Client: The target is an NlpC/P60 family protein from Nocardiopsaceae.

Target sequence: MCAALSVAGLGGAAPAAAAQAKATKAVDFAKAQLGKPYRYGGNGPSSYDCSGLVKRSYRSAGVSLSRTTQAQYRQGRSVARSHLRPGDLVFFYRGPSHVGMYVGGGKMVHAPSSGKRIKVERMAGHYNGSMVGARRVA

Starting binder: QSLEERLEGKKRELNIMTDMLFAVIRDPELSPRQKRRLVRRLIREIRRLIREIRRLRILIIRERRRNNQ

Modelled complex:
Amino acid sequence: MCAALSVAGLGGAAPAAAAQAKATKAVDFAKAQLGKPYRYGGNGPSSYDCSGLVKRSYRSAGVSLSRTTQAQYRQGRSVARSHLRPGDLVFFYRGPSHVGMYVGGGKMVHAPSSGKRIKVERMAGHYNGSMVGARRVA
Amino acid sequence: QSLEERLEGKKRELNIMTDMLFAVIRDPELSPRQKRRLVRRLIREIRRLIREIRRLRILIIRERRRNNQ
């Protein structure tokens, strides 16, 4: 945290750098979970559901998120798809009922569904028509 | 978005709703009233998705027949 660098009341560079560091830490945590199984209600460390992975990842960065996908969709600031940055949350389907974490390059890390493992996927194909929004929480 | 991409998206959404239905049924922290409400809502969504999947499969068959003429 660069509290001393935010001196002069300028909320720009120092808070933005701290926010980016938190997003980076969350992405790193989520990537460290690759290959772990999906489990409904999973909060880690051995298994996760989609919103549990996101919540636990941001907890490692000191950011508190709600447990459910729907509540996470109401946190932070809305982000247009063309302005996604690593760490942004991306939401899919009616409800929304699924969430992932953007990692750059058109890709997300997520816990997909029962019988699958945490993975990085391109947000292409069927995801293009299913995405309902994105949130920046850091 | 192709019909095949739309179908894949609906199938993934159905898997998610099915996971949620099983989880609600087995959740010991939910009251019977809460379970009934959630199960009813999830069944409605699952039925909608099944109908959409069936429709998309028909449309894909029709599209392939036109493309093969």

All structures and outcomes here are computed predictions, untested by experiment.

What happens with the binder's glutamate 5 to glutamine and arginine 12 to phenylalanine?

Consultant: Predicted binding is essentially unchanged, so the starting binder remains the running best. Both sit in the first helix, where position 5 still rests on the target's Gly125. Arg12 forms a salt bridge with target Glu121 and hydrogen bonds to His126 and Tyr127, but lies near the positive Lys116. Phe12 instead nestles among the target's Tyr93, His98, Pro112, His126 and Tyr127, perhaps an even trade of polar bonds for packing.

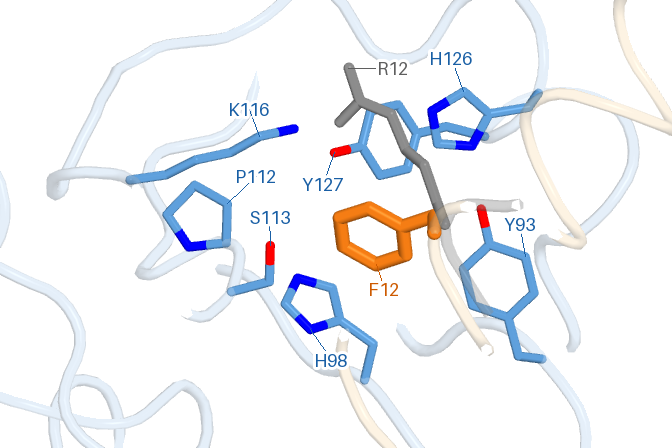
Arginine 12 to phenylalanine near target Tyr93, His98, Pro112, His126 and Tyr127, with the old side chain gray, the new one orange and target residues blue. Each close-up shows one of several predicted models, with close polar atoms joined by dashes; the text counts only contacts that most of the models share.

Client: And glutamate 8 to lysine?

Consultant: This is predicted to diminish binding. Glu8 lies against the target's His126, while the lysine design has no reliable placement on the target, leaving the cause unclear.

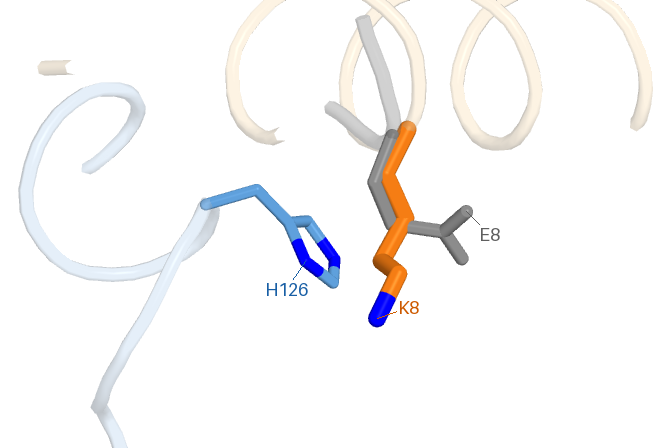
Glutamate 8 to lysine beside target His126.

Client: What about glutamate 5 to leucine with aspartate 19 to asparagine?

Consultant: The pair is expected to diminish binding. Glu5 touches the target's Gly125, and Asp19 hydrogen bonds to the backbone of its Ser114. Asparagine is uncharged and may accept that bond less well, but the new complex is too uncertain to blame either replacement.

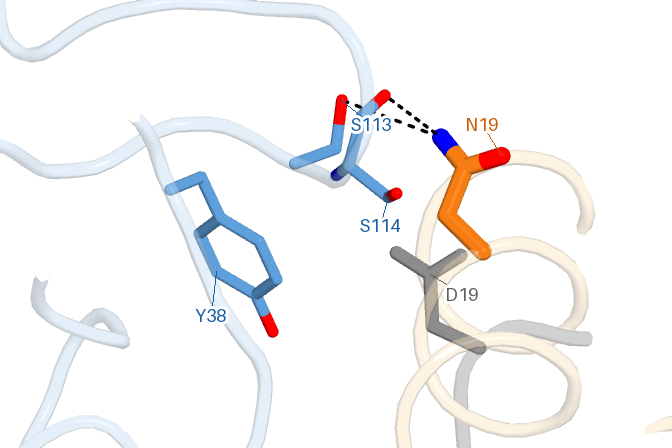
Aspartate 19 to asparagine near target Tyr38, Ser113 and Ser114.

Client: How does alanine 23 to glycine fare?

Consultant: It is predicted to boost binding greatly and becomes the running best. Ala23, in the first helix, presses on the target's Tyr40, whereas glycine only grazes it. Glycine usually destabilizes a helix, but removing the methyl group may let this one settle more comfortably against the ring.

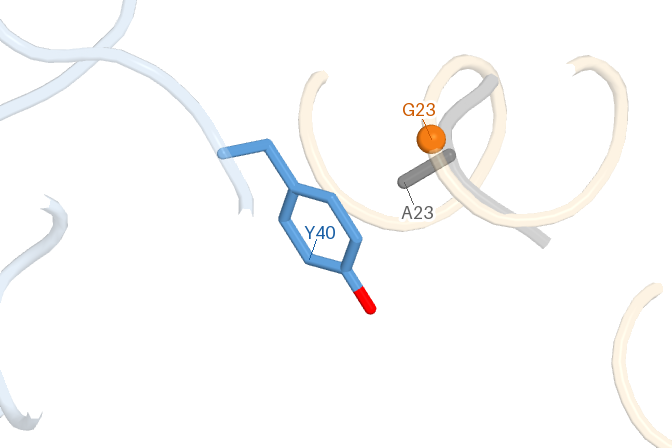
Alanine 23 to glycine beside target Tyr40.

Client: With Gly23 in place, what does arginine 12 to histidine do?

Consultant: The prediction is a boost in binding, so His12 is carried forward. Arginine's salt bridge goes, as does its closeness to the target's Lys116. Histidine fits against target Tyr93, His98, Pro112 and Tyr127, and hydrogen bonds to Tyr93 and the Pro112 backbone. It seems to combine ring packing, which phenylalanine also offers, with polar bonds that phenylalanine cannot make. The binder's Asp19 also reaches target Tyr40.

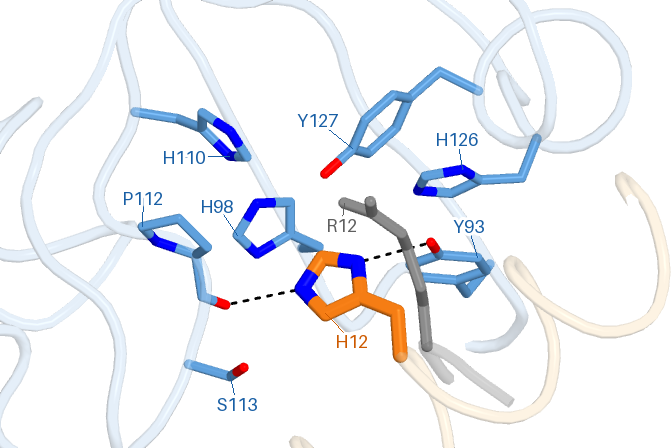
Arginine 12 to histidine among target Tyr93, His98, Pro112 and Tyr127.

Client: And asparagine 15 to aspartate with isoleucine 16 to serine?

Consultant: Together they are predicted to diminish binding sharply. Asp15 sits closer against the target's Ser113, but Ser16 touches only Ser97, giving up isoleucine's hold on target Tyr93 and His98. Losing hydrophobic cover over those rings is a plausible cause, though the added charge could also contribute.

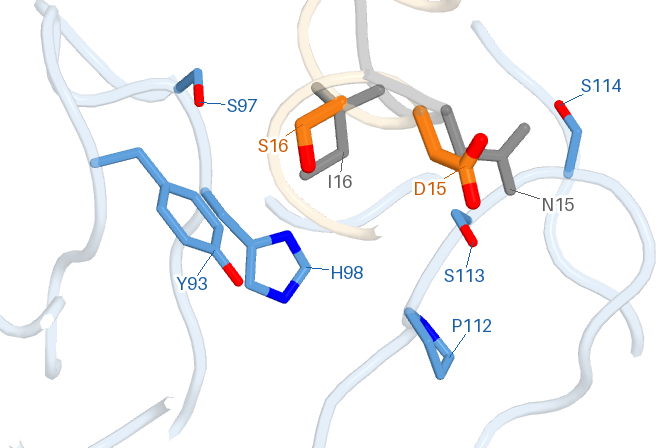
Isoleucine 16 to serine and asparagine 15 to aspartate near target Tyr93, Ser97, His98 and Ser113.

Client: What about glutamine 1 to arginine, glutamate 5 to asparagine and glutamate 13 to aspartate?

Consultant: This design is expected to diminish binding severely. In the running best, Gln1 hydrogen bonds to the target backbone at Gly125 and His126, Glu5 touches Gly125, and Glu13 leans on Tyr93. No dependable arrangement emerges afterward, so the effects cannot be separated.

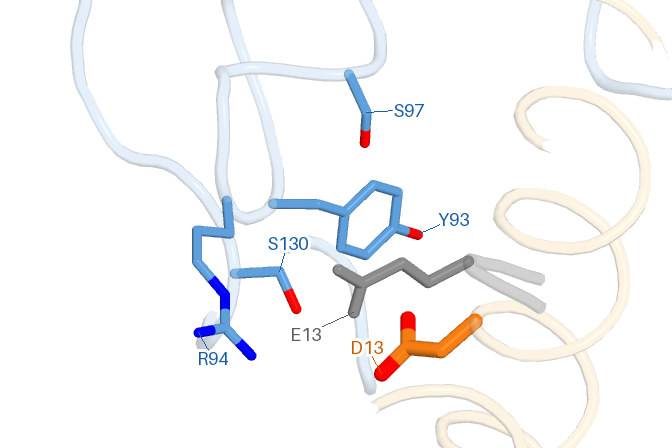
Glutamate 13 to aspartate near target Tyr93 and Arg94.

Client: And glutamate 13 to isoleucine alone?

Consultant: That, too, is predicted to diminish binding greatly. Isoleucine still meets the target's Tyr93, while the binder's His12 slips off Pro112. The contacts explain little, though glutamate's negative charge may suit a position close to the target's Arg94.

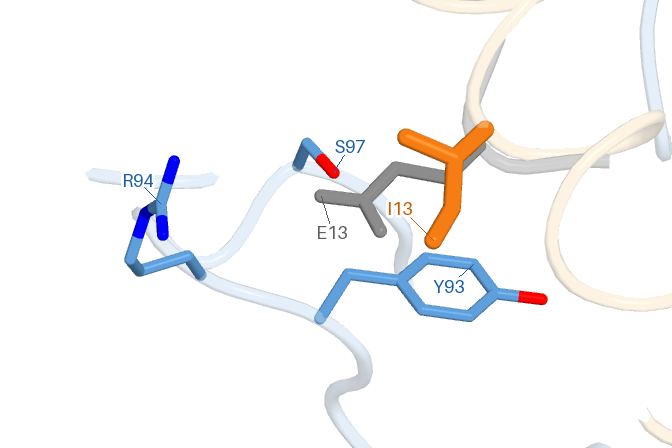
Glutamate 13 to isoleucine near target Tyr93, Arg94 and Ser97.

Client: How about glutamate 8 to asparagine, aspartate 19 to asparagine and glutamate 45 to methionine?

Consultant: Predicted binding diminishes steeply, and the binder has no convincing position. In the running best, Glu8 touches the target's His126, Asp19 hydrogen bonds to Ser114 beside Tyr38 and Tyr40, and Glu45, in the second helix, forms a salt bridge with Arg94. Methionine cannot make that bridge, but any of these lost acidic groups could matter.

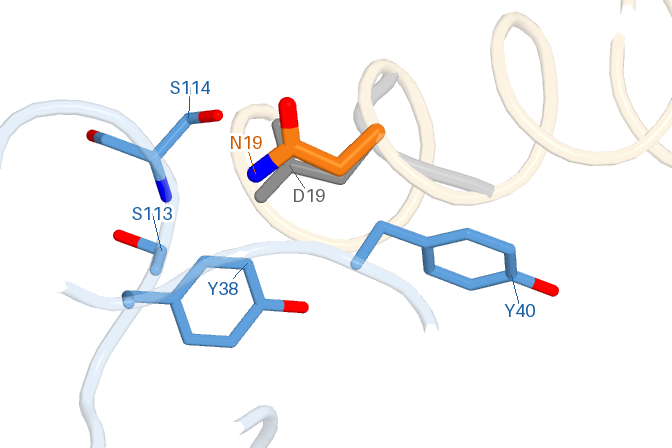
Aspartate 19 to asparagine, overlaid on the earlier design's pose, near target Tyr38, Tyr40 and Ser114.

Client: What does asparagine 68 to glycine do?

Consultant: It leaves predicted binding about the same and is not kept. This position, at the end of the second helix, has no lasting contact with the target either way.

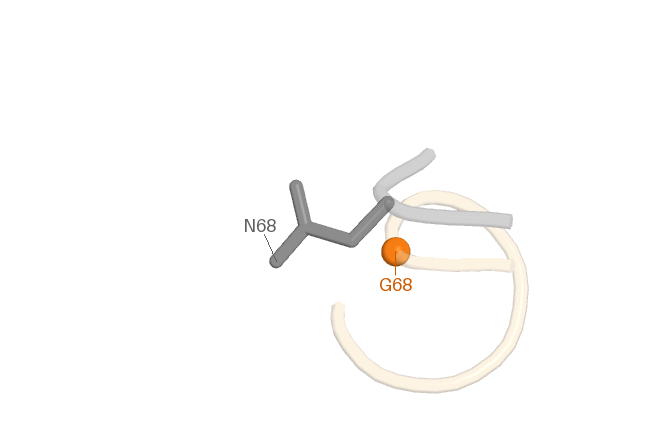
Asparagine 68 to glycine, with no target residue close enough to draw.

Client: And methionine 20 to phenylalanine?

Consultant: No real change in binding is expected, so Met20 stays. Both hydrophobic side chains lie against the target's Tyr40, and the ring brings no evident advantage. The binder's His12 and Asp19 lose their packing on target Pro112 and Tyr40, respectively.

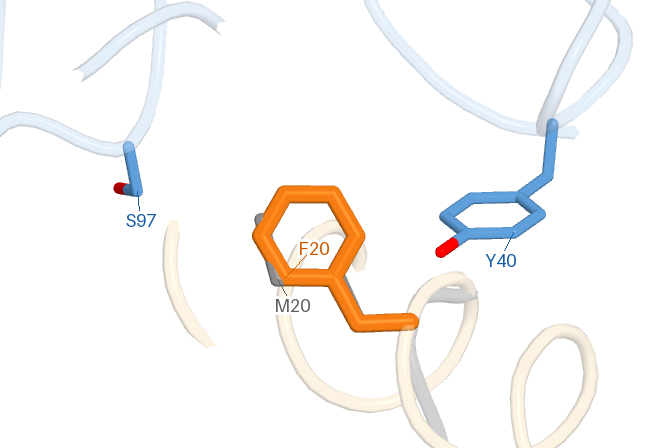
Methionine 20 to phenylalanine near target Tyr40 and Ser97.

Client: What about glutamine 1 to serine?

Consultant: Predicted binding holds level, and Gln1 stays. Serine gives up the hydrogen bonds to the target backbone at Gly125 and His126, while the binder's Ile16 picks up Ser97. Bonds made from a flexible chain end may be worth little.

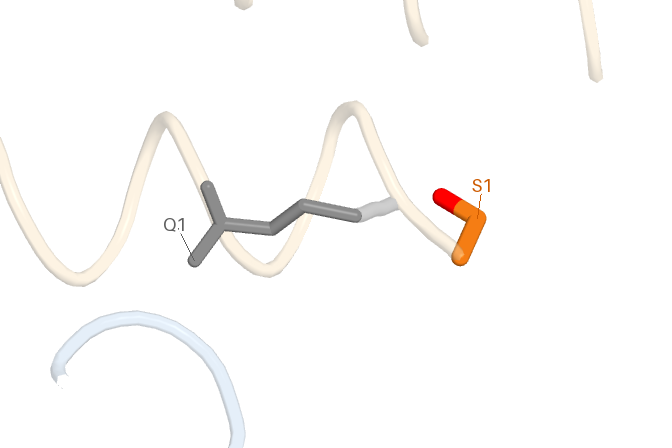
Glutamine 1 to serine, with the old binder overlaid on the new pose and no target residue close enough to draw.

Client: And glutamate 8 to lysine, asparagine 15 to threonine and glutamate 29 to serine together?

Consultant: The combination is predicted to boost binding and becomes the running best. Lys8 keeps the contact with the target's His126, and loop position 29 has no steady partner before or after. Thr15 rests on target Ser113, which asparagine only brushes. That snugger fit may help, though it is not isolated. The binder's His12 and Asp19 again lose packing on target Pro112 and Tyr40, so those contacts appear dispensable.

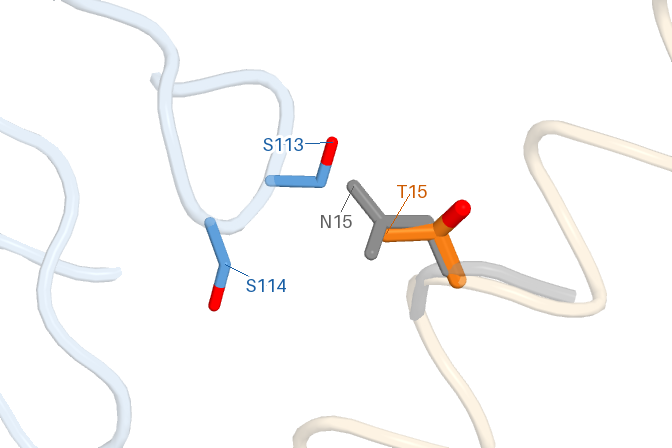
Asparagine 15 to threonine beside target Ser113 and Ser114.

Client: How does glutamate 63 to glutamine compare?

Consultant: It makes no appreciable difference to predicted binding and is set aside. Neither side chain engages the target from this far end of the second helix.

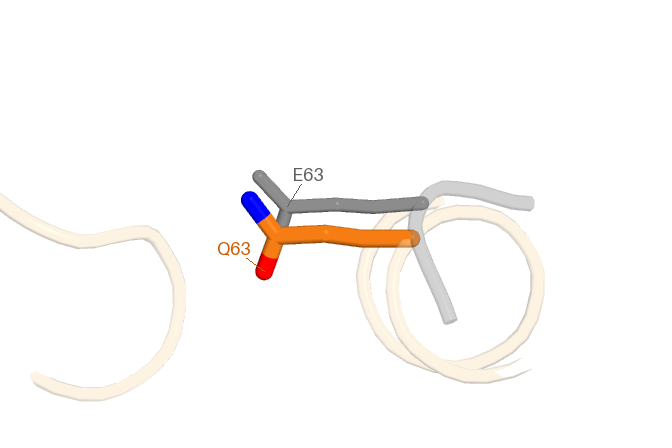
Glutamate 63 to glutamine, with no target residue close enough to draw.

Client: What about histidine 12 to threonine?

Consultant: Binding is predicted to diminish. Threonine still touches the target's Tyr93 but loses His98, Tyr127 and the hydrogen bonds to Tyr93 and Pro112. It is probably too short to span a site that arginine, phenylalanine and histidine all reach across.

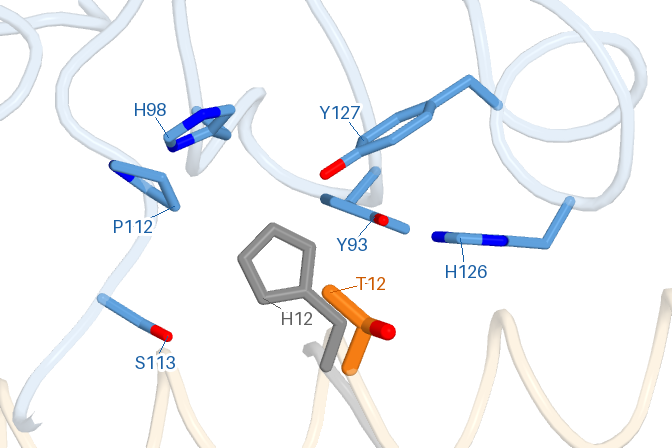
Histidine 12 to threonine among target Tyr93, His98, Pro112 and Tyr127.

Client: And lysine 8 to glutamate, restoring the original?

Consultant: Expected binding hardly moves, so Lys8 stays. Either residue lies against the target's His126. This suggests that the earlier combined gain owes more to Thr15 or Ser29. Since lysine is unfavorable in the starting binder, its effect seems to depend on the surrounding sequence.

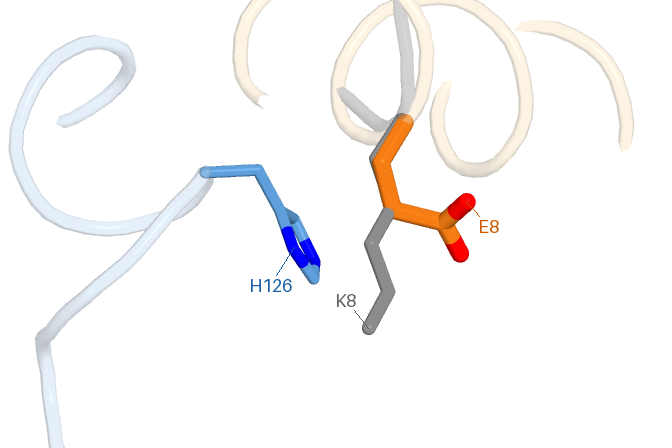
Lysine 8 to glutamate beside target His126.

Client: What of glutamate 13 to arginine, isoleucine 16 to leucine and arginine 48 to tyrosine?

Consultant: These are predicted to diminish binding. Arg13 still touches the target's Tyr93 but brings a positive charge near Arg94. Leu16 retains target Tyr93 and His98 while losing Ser97. Tyr48 removes a different repulsion with Arg94, yet finds no steady contact. An unfavorable charge at position 13 would fit the isoleucine result, though the blame may be shared.

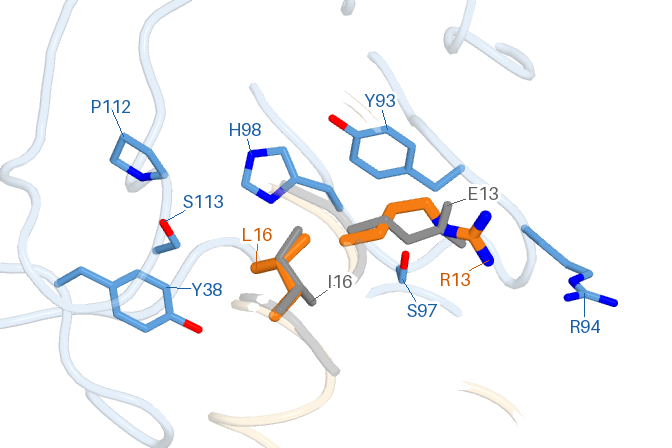
Isoleucine 16 to leucine and glutamate 13 to arginine near target Tyr93, Arg94, Ser97 and His98.

Client: And glutamate 5 to aspartate with methionine 17 to asparagine?

Consultant: A boost in binding is predicted, and both are kept. The shorter Asp5 meets the target's His126 as well as Gly125, while Asn17 gives up methionine's faint contact with Ser97. The binder's His12 packs against target Pro112 again, and Glu13 gains a hydrogen bond to the Arg94 backbone. The helix may sit better, but neither replacement can take the credit alone.

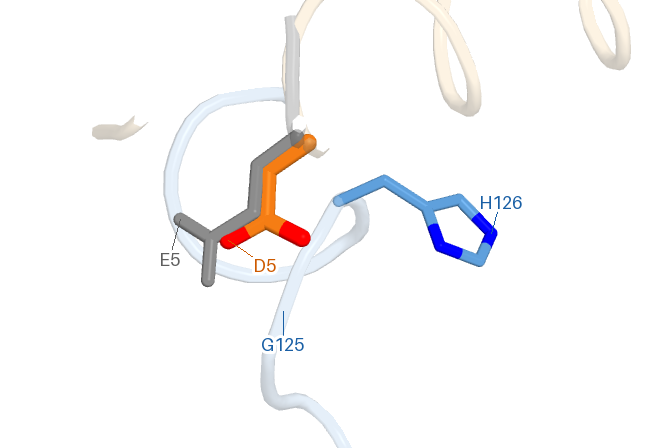
Glutamate 5 to aspartate beside target Gly125 and His126.

Client: Which design is best overall?

Consultant: That last one, which is predicted to bind far better than the start. It carries Asp5, Lys8, His12, Thr15, Asn17, Gly23 and Ser29, and its interface is modelled with confidence.

Final binder: QSLEDRLKGKKHELTINTDMLFGVIRDPSLSPRQKRRLVRRLIREIRRLIREIRRLRILIIRERRRNNQ

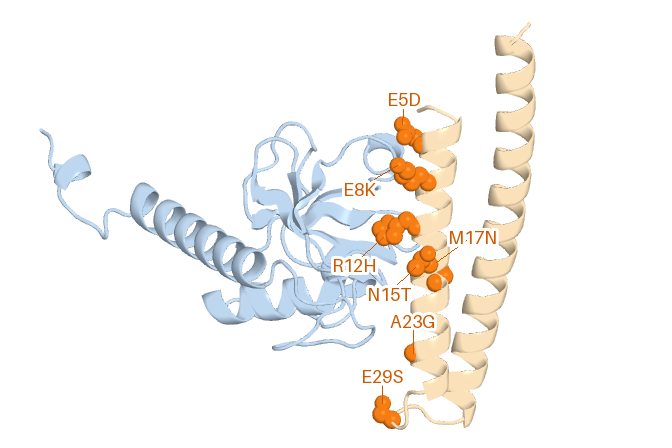
The final complex, with the target pale blue, the binder pale orange and side chains that differ from the start as orange spheres.

Client: So what does this target want from a binder?

Consultant: The predictions favor an interface carried mainly by the first helix. The clearest preferences are glycine at binder position 23, leaving room for the target's Tyr40; histidine at 12, packing and hydrogen bonding in the site around target Tyr93, His98, Pro112 and Tyr127; and glutamate at 13, near target Arg94.

With less certainty, since they change only in combinations, the favored binder residues include Asp5 by the target's Gly125 and His126, Thr15 on Ser113, hydrophobic Ile16 over Tyr93 and His98, Asp19 bonding to Ser114, and Glu45 pairing with Arg94. Position 20 accepts methionine or phenylalanine, and positions 1, 63 and 68 tolerate the replacements made there singly.

The predictions argue against a short side chain like threonine at 12 or a hydrophobic one like isoleucine at 13. More tentatively, they disfavor positive charge at 13, a small polar residue at 16 and loss of the acid at 19.